# Reading an antibody interface on diphthamide biosynthesis protein 3

## How the starting design sits

The target is diphthamide biosynthesis protein 3, a small zinc-binding protein that helps build diphthamide, a modified histidine on elongation factor 2. The binder is an antibody Fv, with a heavy chain (HC) and a light chain (LC). Both the structures and the binding outcomes described here come from a structure prediction model, not from measurements.

Target sequence: MTVFHDEVEIEDFEYDEETETYYFPCPCGDRFAITKEDLENGEEVATCPSCSLIVKVIYDKEQFMCGEVIEAPKTSENKLELAQS

Starting design, HC then LC: VH: EVKLVESEGGLVQPGSSMKFSCTASGFTFSDAMMAWVRQVPGKGLEWVANILYNGSRIDYLDSLKSRFIISRDNAKNILYLQMSSLKSEDTATYYCARIEIEQPVYYWGQGTTLTVSS VL: DIVMTQSQKFMSTSVGDRVSVTCKASQNIRYFLAWYQQKPGQSPKALIYSATNRLSGVPDRFTGSGSGTDFTLTINNVQSEDLAYFCQQLYSVPYTFGGGTKLEIK

The predicted pose of the binder on its target:
Amino acid sequence: MTVFHDEVEIEDFEYDEETETYYFPCPCGDRFAITKEDLENGEEVATCPSCSLIVKVIYDKEQFMCGEVIEAPKTSENKLELAQS
Amino acid sequence: EVKLVESEGGLVQPGSSMKFSCTASGFTFSDAMMAWVRQVPGKGLEWVANILYNGSRIDYLDSLKSRFIISRDNAKNILYLQMSSLKSEDTATYYCARIEIEQPVYYWGQGTTLTVSS
Amino acid sequence: DIVMTQSQKFMSTSVGDRVSVTCKASQNIRYFLAWYQQKPGQSPKALIYSATNRLSGVPDRFTGSGSGTDFTLTINNVQSEDLAYFCQQLYSVPYTFGGGTKLEIK
């Protein structure tokens, strides 16, 4: 039986454009990881490479089926960018 | 009952080395993530290092990682902290701690005091 | 590093009072916060994990609240002991601590 340490919304992950990977802090000091490609394939499990913990990733699978990147977090930066244009 | 007992502290001169041990009982040590935290007079609590249950992941406070080594012996239920090139700012009470990963919080040992002369 | 700030170092109170100890994070740490109690000359004792969850054996007069950056430990029916309370973020290494708040009982 799969036991998740936590269920985490994808918007709470930090995205790294260089590796195209979403990261979330693990209590062991490392990070849970799930790639953009994994999300596009319907994966829901982010794994920590150092320990046995896994988290369930909560996201809208249809949003990722089109190859979109979830920008996290929703921020005043988006509002500021609109104001500048 | 969870019990963490650190080895006896002491007074040492700057530049010395010191090794603390922490003997654990009352839980399955080989399943537990462990840490060292120090309580510095006048500066409060400072996280030092943690080590995963099997020793495969270790993290240090950046300023200490060149001088401090955390390790564990799962057969003997002992956590270690090896400290070298000690400085006066390393003067503190050192706590061994068990980390409950699924309920993230530290369970603390009795503490042991290191004084580096100056 | 994530800085944890407990703005009140000392708080004067009386037995039976309700007090609130605050802790502020320098960035969003979601719910990854623990609260500890420390008696003079003793090691810390855990009270609250994940911001709001009371540990087994901790009296229900201790209540944790908040998320993100602003956290509160509420202590109902303050007892007659001089105690210190401090927070720790467990979001990411280094797992930093607040400076602590000491209750002074009149």

Residues are numbered sequentially along each chain, so the numbers may differ from standard antibody schemes.

The two chains share the work. HC covers the target's cysteine-bearing loops: Met33 in CDR-H1 rests against target Cys28, Leu52 and Tyr53 in CDR-H2 cover Ser50 and Cys51, and Ile101 in CDR-H3 sits against Pro27 and Leu53. HC Arg57 forms a salt bridge with target Asp30 and a hydrogen bond to the backbone of Gly29.

LC faces a more acidic stretch. In CDR-L1, Arg30 pairs with target Asp12, Tyr31 hydrogen-bonds to Asp6, and Phe32 lies against Phe24. In CDR-L3, Tyr91 covers Pro25, while Tyr95 hydrogen-bonds to the backbone of Pro27 and Gly29. The site is therefore part oily, part acidic, with exposed backbone between.

## Both chains around the cysteine loops

Step 1 combines HC Met33Pro/HC Ile101Val/LC Tyr91Ser. Predicted binding is much weaker, and the starting design remains the running best. The three original residues cover target Cys28, Pro27, Leu53 and Pro25. The model no longer places the new complex with confidence, so the replacements' contacts can't be read. All three side chains are smaller than those they replace, and a likely reason is that too much oily surface is lost at once.

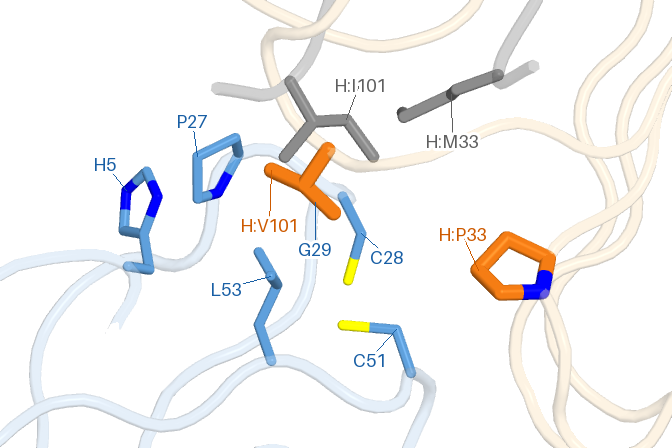
Close-up of HC Ile101Val and HC Met33Pro, with the old side chains in gray, the new ones in orange and target residues including Pro27, Cys28 and Leu53 in blue. Throughout, dashed lines are the polar contacts of just the one model drawn; the text counts only contacts that most of the models share.

Step 2 turns to LC with Arg30Lys/Tyr31Phe/Tyr95Leu. The trio is predicted to destabilize the complex severely, and the running best is unchanged. Before the change, all three residues make hydrogen bonds to the target, and Arg30 adds its salt bridge with Asp12. Afterward the placement is uncertain. Lys keeps the positive charge, but Phe and Leu have no polar group in their side chains, so the loss of several polar contacts together may be what hurts.

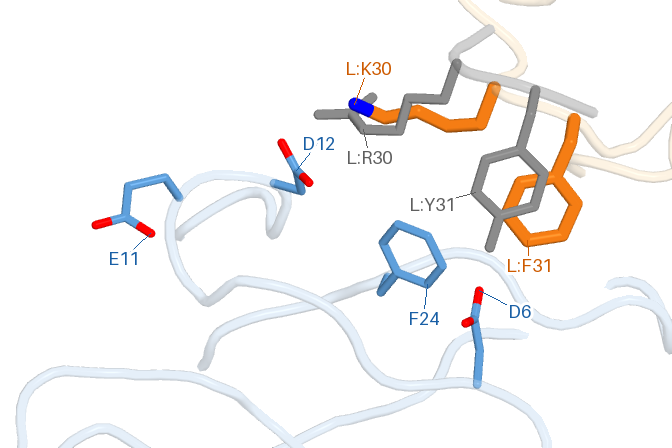
Close-up of LC Arg30Lys and LC Tyr31Phe, with target residues Asp6, Glu11, Asp12 and Phe24.

Step 3 tries HC Leu52Thr/LC Tyr31Met/LC Tyr95Arg. This set is also computed to be strongly unfavorable, and the running best stays put. HC Leu52 had covered target Ser50 and Cys51, and the two LC tyrosines had supplied hydrogen bonds. Again the model gives no reliable placement. Thr is smaller and more polar than Leu, which may suit the cysteine loop less well, but the three mutations can't be separated.

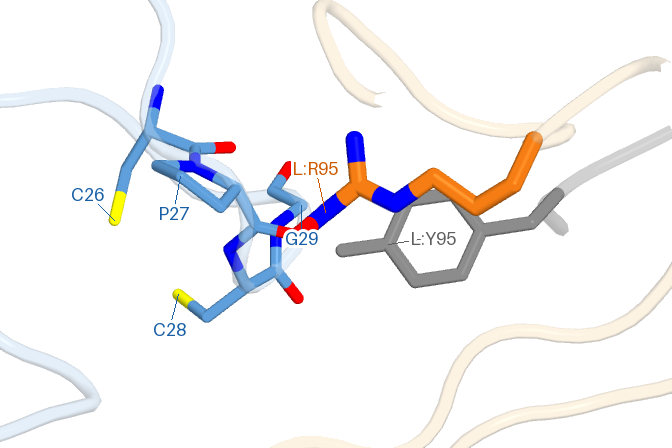
Close-up of LC Tyr95Arg, with target residues Cys26, Pro27, Cys28 and Gly29.

Step 4 makes three side chains larger: HC Ser56Arg/HC Ile101Phe/LC Val93Phe. The variant is predicted to bind more weakly, though the drop is smaller than in the earlier steps, and it is not carried forward. HC Ser56 and LC Val93 had only light contact with target Ser50 and Gly29, while HC Ile101 sat firmly against Pro27 and Leu53. The new placement is not trustworthy in detail. Crowding is a plausible cause, given the added bulk at three places.

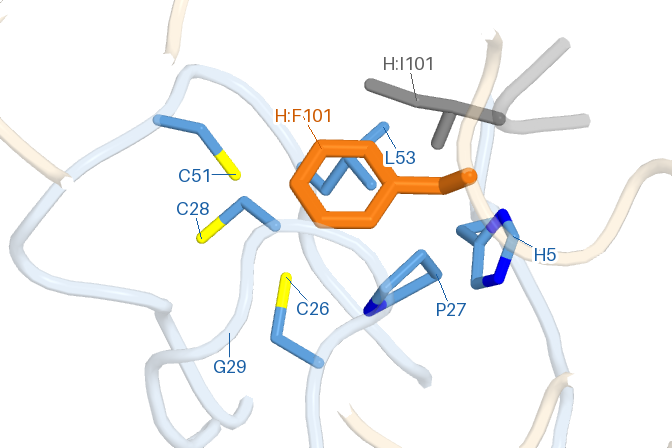
Close-up of HC Ile101Phe laid onto the earlier design's pose, with target residues including Pro27, Cys28, Cys51 and Leu53.

## The tip of CDR-H3 and its neighbors

Step 5 rewrites three neighbors in CDR-H3: HC Glu102Asp/Gln103Ile/Pro104Ser. Predicted binding is stronger, and this variant becomes the running best. The direct changes are small. HC Asp102 keeps Glu102's light contact with target His5 and adds one with Leu53, Ser104 lightly meets Pro27, and residue 103 has no steady contact before or after. Unchanged HC Ile101 now also reaches Cys28. Perhaps the altered loop presents Ile101 better, but the contacts don't show which mutation matters.

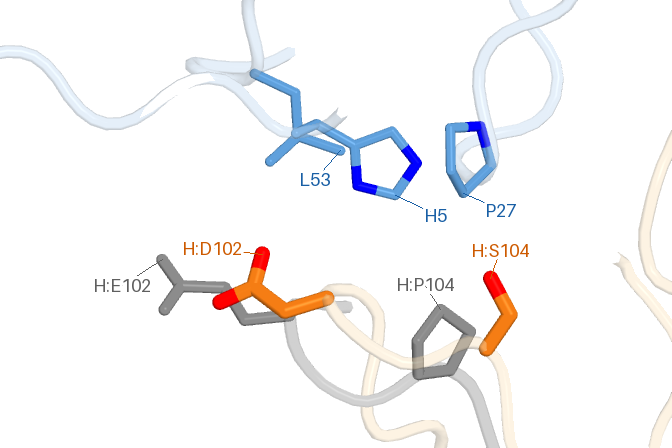
Close-up of HC Glu102Asp and HC Pro104Ser, with target residues His5, Pro27 and Leu53.

Step 6 brings HC Met33Trp/HC Ser104Met/LC Tyr91Phe. The result is predicted to bind far more weakly, so the step 5 design remains the running best. HC Met33 had rested on target Cys28, Ser104 had brushed Pro27, and LC Tyr91 had covered Pro25. None of the new contacts can be read with confidence. Trp and Met are both larger than the residues they replace, so poor fit on the HC side is a reasonable suspicion.

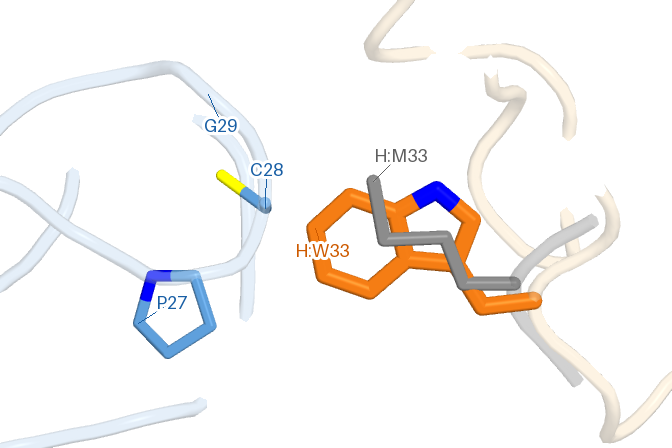
Close-up of HC Met33Trp laid onto the earlier design's pose, with target residues Pro27, Cys28 and Gly29.

Step 7 pairs two CDR-H2 mutations with one in CDR-L3: HC Tyr53Trp/HC Asp59Ser/LC Tyr91Phe. Together they are computed to be unfavorable, and the running best holds. This time the pose is readable. HC Trp53 still covers target Cys51 but loses Tyr53's hydrogen bond to the backbone of Ser52. HC Ser59 keeps the same faint contacts with Cys28 and Gly29 as Asp59, and LC Phe91 keeps Pro25 while adding Phe24. The missing hydrogen bond is the clearest loss and may account for the drop.

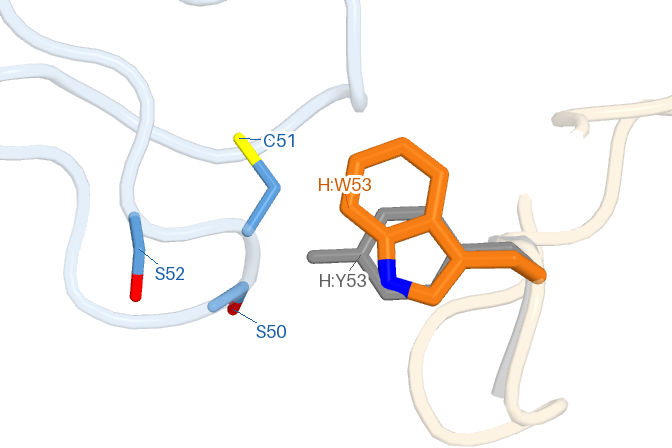
Close-up of HC Tyr53Trp, with target residues Ser50, Cys51 and Ser52.

Step 8 tests HC Ser104Gly/LC Tyr31Trp/LC Tyr95Trp. Predicted binding is essentially unchanged, and the running best is kept. HC Gly104 gives up a faint contact with target Pro27. LC Trp31 trades its contacts with Asp6 for Phe24, and Trp95 trades a backbone hydrogen bond for broad contact with Pro27, Cys28 and Gly29. Elsewhere HC Ile101 loses Cys28 and Leu53, while HC Leu52 gains Cys28. The large aromatic surface of Trp may roughly repay the lost polar contacts.

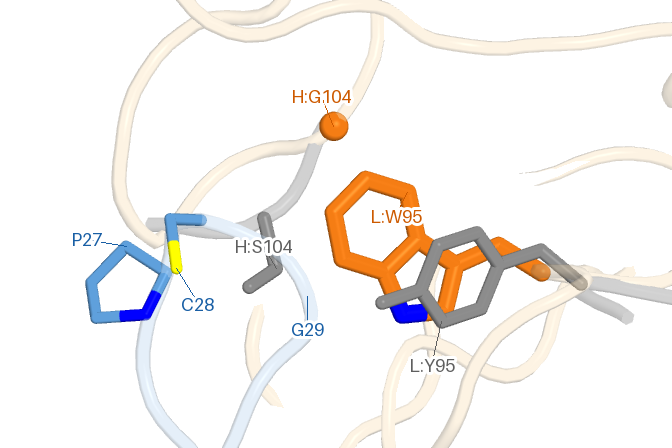
Close-up of LC Tyr95Trp and HC Ser104Gly, with the old binder laid onto the new pose and target residues Pro27, Cys28 and Gly29.

## CDR-H3 meets CDR-L3 at Pro27

Step 9 joins HC Ile101Leu with LC Phe32His. The pair is predicted to stabilize the complex, and it becomes the running best. HC Leu101 keeps Ile101's contacts with target Pro27, Cys28 and Leu53 and adds Cys51. LC Phe32, which has no steady contact in the step 5 design, becomes a His that lightly meets Asp6. HC Asp102 also gains a hydrogen bond to His5. Leu has the same size and oiliness as Ile but a different shape, which may let it reach Cys51; how much His32 contributes is unclear.

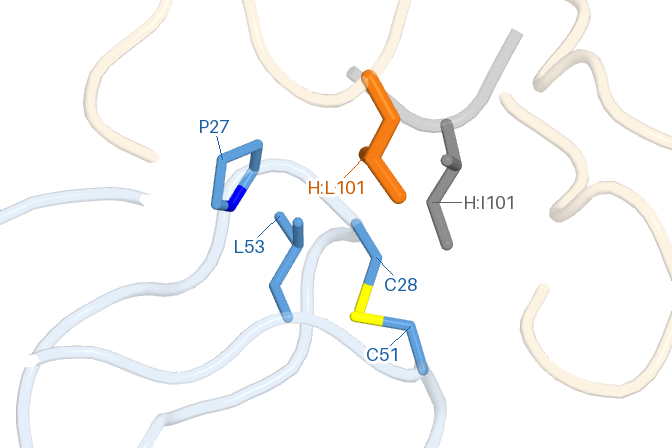
Close-up of HC Ile101Leu, with target residues Pro27, Cys28, Cys51 and Leu53.

Step 10 applies HC Leu101Pro/LC Tyr95Trp. Predicted binding falls sharply, and the step 9 design stays the running best. HC Pro101 keeps only Pro27 out of Leu101's four target contacts. LC Trp95 again swaps hydrogen bonds for contact with Pro27, Cys28 and Gly29. HC Tyr53 loses Cys51 and Ser52, and the hydrogen bond from HC Asp102's backbone to His5 disappears. Since Trp95 was part of a neutral set in step 8, the smaller Pro101 is the likelier problem, though the two mutations are not tested apart here.

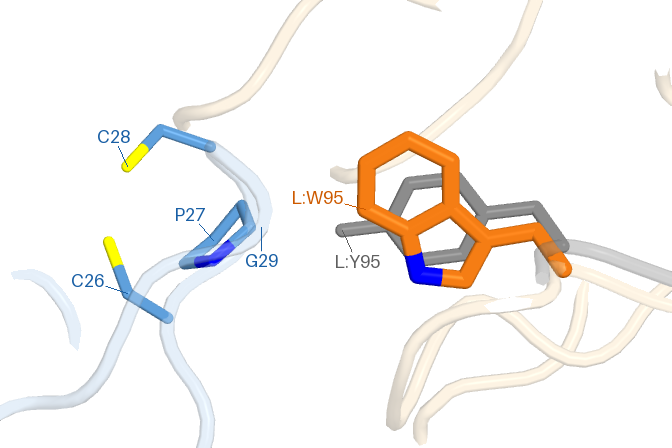
Close-up of LC Tyr95Trp, with target residues Cys26, Pro27, Cys28 and Gly29.

Step 11 introduces HC Glu100Asp/LC Ser92Glu/LC Tyr95Leu. The variant is predicted to bind much more tightly and becomes the running best. The mutated sites alone don't explain this: HC residue 100 has no steady target contact, LC Glu92 covers Pro25 just as Ser92 did, and LC Leu95 swaps two backbone hydrogen bonds for a light touch on Pro27.

What changes is the whole pose. HC loses contacts from Leu52 and Tyr53 to target Cys51, along with Tyr53's bond to Ser52, but Arg57 now rests against Gly29. LC Arg30 settles against Asp6, and Tyr31 gains a hydrogen bond to the backbone of His5. The closer approach of a positive Arg to an acidic Asp may be part of the gain. Tyr95Leu also appeared in the failed trio of step 2, so its effect seems to depend on its companions.

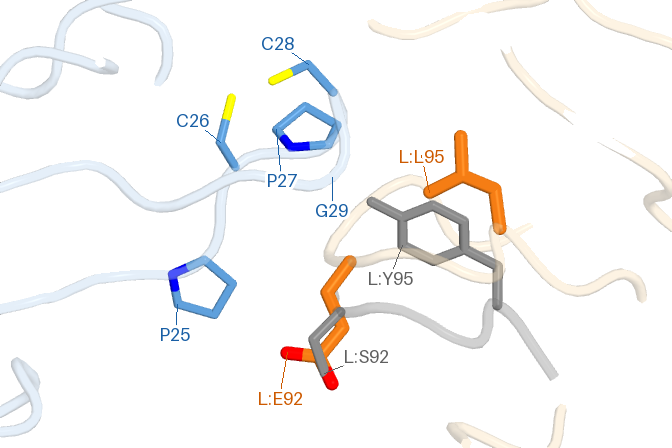
Close-up of LC Tyr95Leu and LC Ser92Glu, with target residues Pro25, Cys26, Pro27, Cys28 and Gly29.

## CDR-L1 and the outer heavy-chain positions

Step 12 changes HC Ser30Asp in CDR-H1 and HC Val105Ser in CDR-H3. The pair makes no clear difference to predicted binding, and the running best is retained. Neither position has a steady target contact before or after, which fits the flat result.

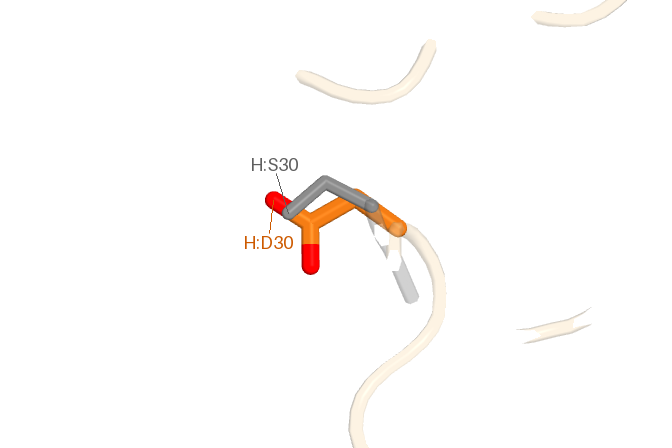
Close-up of HC Ser30Asp, where no target residue is close enough to be drawn.

Step 13 combines HC Asp31Ser with LC Arg30Tyr. It is predicted to destabilize the complex strongly, and the running best stands. HC residue 31 has no steady contact in either version. LC Arg30, by contrast, has a salt bridge with target Asp6, a hydrogen bond to the backbone of Glu7, and contact with Phe24. Tyr30 keeps Phe24 and finds a hydrogen bond to Asp12, but it carries no positive charge. Losing that charge beside an acidic stretch is the probable cause.

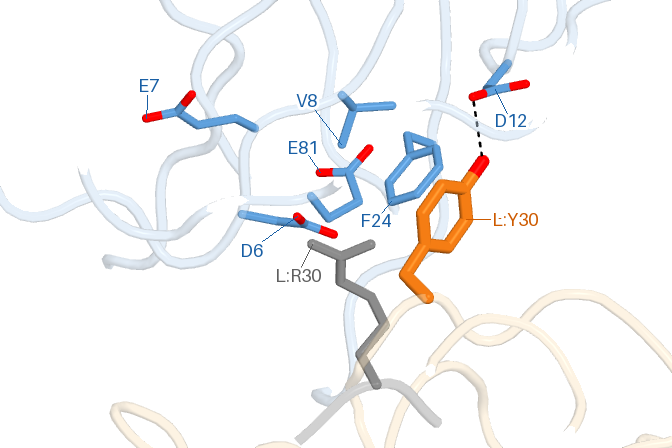
Close-up of LC Arg30Tyr, with target residues including Asp6, Glu7, Asp12 and Phe24.

Step 14 tries HC Asn50Val/HC Tyr53His/LC Leu95Ile. Predicted binding is weaker, and the mutations are dropped. HC Val50 exchanges a faint contact with target Pro27 for one with Cys28, while LC Ile95 meets Pro27 as lightly as Leu95 did. HC His53 loses Tyr53's light contacts with Ser50 and Cys51. HC Leu52 and Leu101 both gain Cys51, yet this doesn't rescue the result. The smaller ring of His may reach the loop less well, but the contacts leave the cause open.

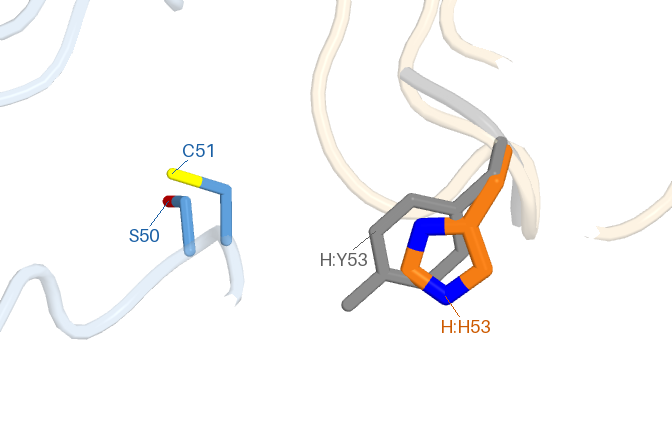
Close-up of HC Tyr53His, with target residues Ser50 and Cys51.

Step 15 pairs LC Tyr31His with LC Glu92Gln. The outcome is about level with the running best, which is kept. LC His31 has only light contact with target His5 and Asp6, where Tyr31 made hydrogen bonds to both. LC Gln92 still covers Pro25, and HC Tyr53 regains Cys51. That last contact may offset some of the loss.

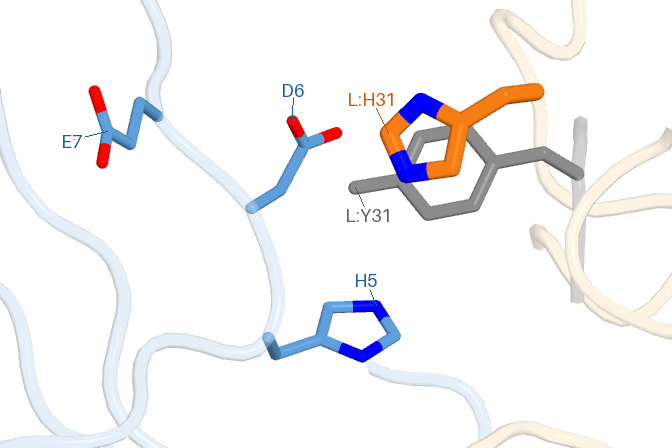
Close-up of LC Tyr31His, with target residues His5, Asp6 and Glu7.

Step 16 tests HC Leu52Phe/LC Arg30Asn/LC His32Leu. This set is computed to be highly unfavorable, so the step 11 design remains the running best. HC Leu52 had touched target Ser50, LC Arg30 had held Asp6 and Glu7, and LC His32 had hydrogen-bonded to Asp6 while resting against His5. The model can't place the variant confidently. Asn and Leu are both uncharged, and removing Arg30's positive charge is again a likely part of the damage.

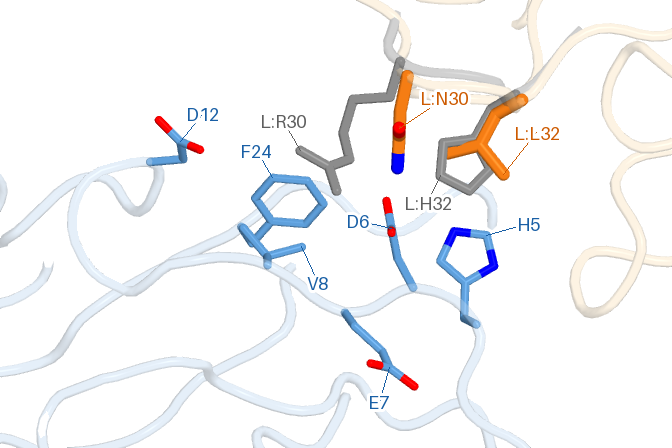
Close-up of LC Arg30Asn and LC His32Leu laid onto the earlier design's pose, with target residues including His5, Asp6, Asp12 and Phe24.

## The best design as a whole

The overall best is the step 11 design, which is predicted to bind far more tightly than the starting one. It carries HC Glu100Asp/Ile101Leu/Glu102Asp/Gln103Ile/Pro104Ser and LC Phe32His/Ser92Glu/Tyr95Leu.

Best design, HC then LC: VH: EVKLVESEGGLVQPGSSMKFSCTASGFTFSDAMMAWVRQVPGKGLEWVANILYNGSRIDYLDSLKSRFIISRDNAKNILYLQMSSLKSEDTATYYCARIDLDISVYYWGQGTTLTVSS VL: DIVMTQSQKFMSTSVGDRVSVTCKASQNIRYHLAWYQQKPGQSPKALIYSATNRLSGVPDRFTGSGSGTDFTLTINNVQSEDLAYFCQQLYEVPLTFGGGTKLEIK

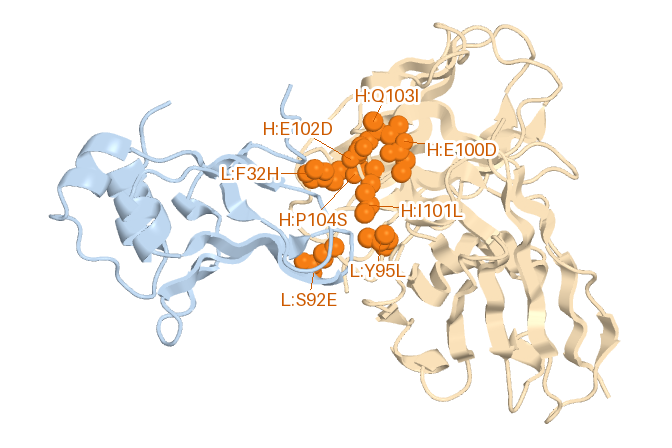
The whole final complex, with the target in pale blue, the binder in pale orange and the side chains that differ from the start as orange spheres.

## What this target wants from a binder

On the acidic side, the predictions favor Arg at LC 30, facing target Asp6 and Glu7. Lys, Tyr and Asn all appear in sets that fail badly, and Tyr is the most telling because its partner mutation touches nothing. Beside it, His at LC 32 suits the final pose, with contacts to His5 and Asp6. LC 31 is more tolerant: Tyr makes the richest contacts, while Trp and His each appear in neutral sets.

On the oily side, HC 101 favors a mid-sized, flexible side chain. Leu reaches target Pro27 and Leu53 in the final design, whereas sets with Val, Phe or Pro do worse. HC Met33 and Leu52 are best left alone on present evidence, since every set that alters them fails, though neither is tested by itself. Tyr is also the safer choice at HC 53, as sets with Trp or His weaken predicted binding. HC Arg57, never mutated, holds Gly29 and Asp30 throughout the readable story and is worth keeping.

In CDR-L3, an aromatic residue at LC 91 covers Pro25; Tyr is the safe choice, and Phe retains the contact but has appeared only in losing sets. LC 92 accepts Glu or Gln against the same proline. LC 95 depends on context: Leu belongs to the best design, yet also to a failed set.

The main things to avoid are removing the positive charge at LC 30, shrinking or overfilling the oily center, and changing several anchor residues at once.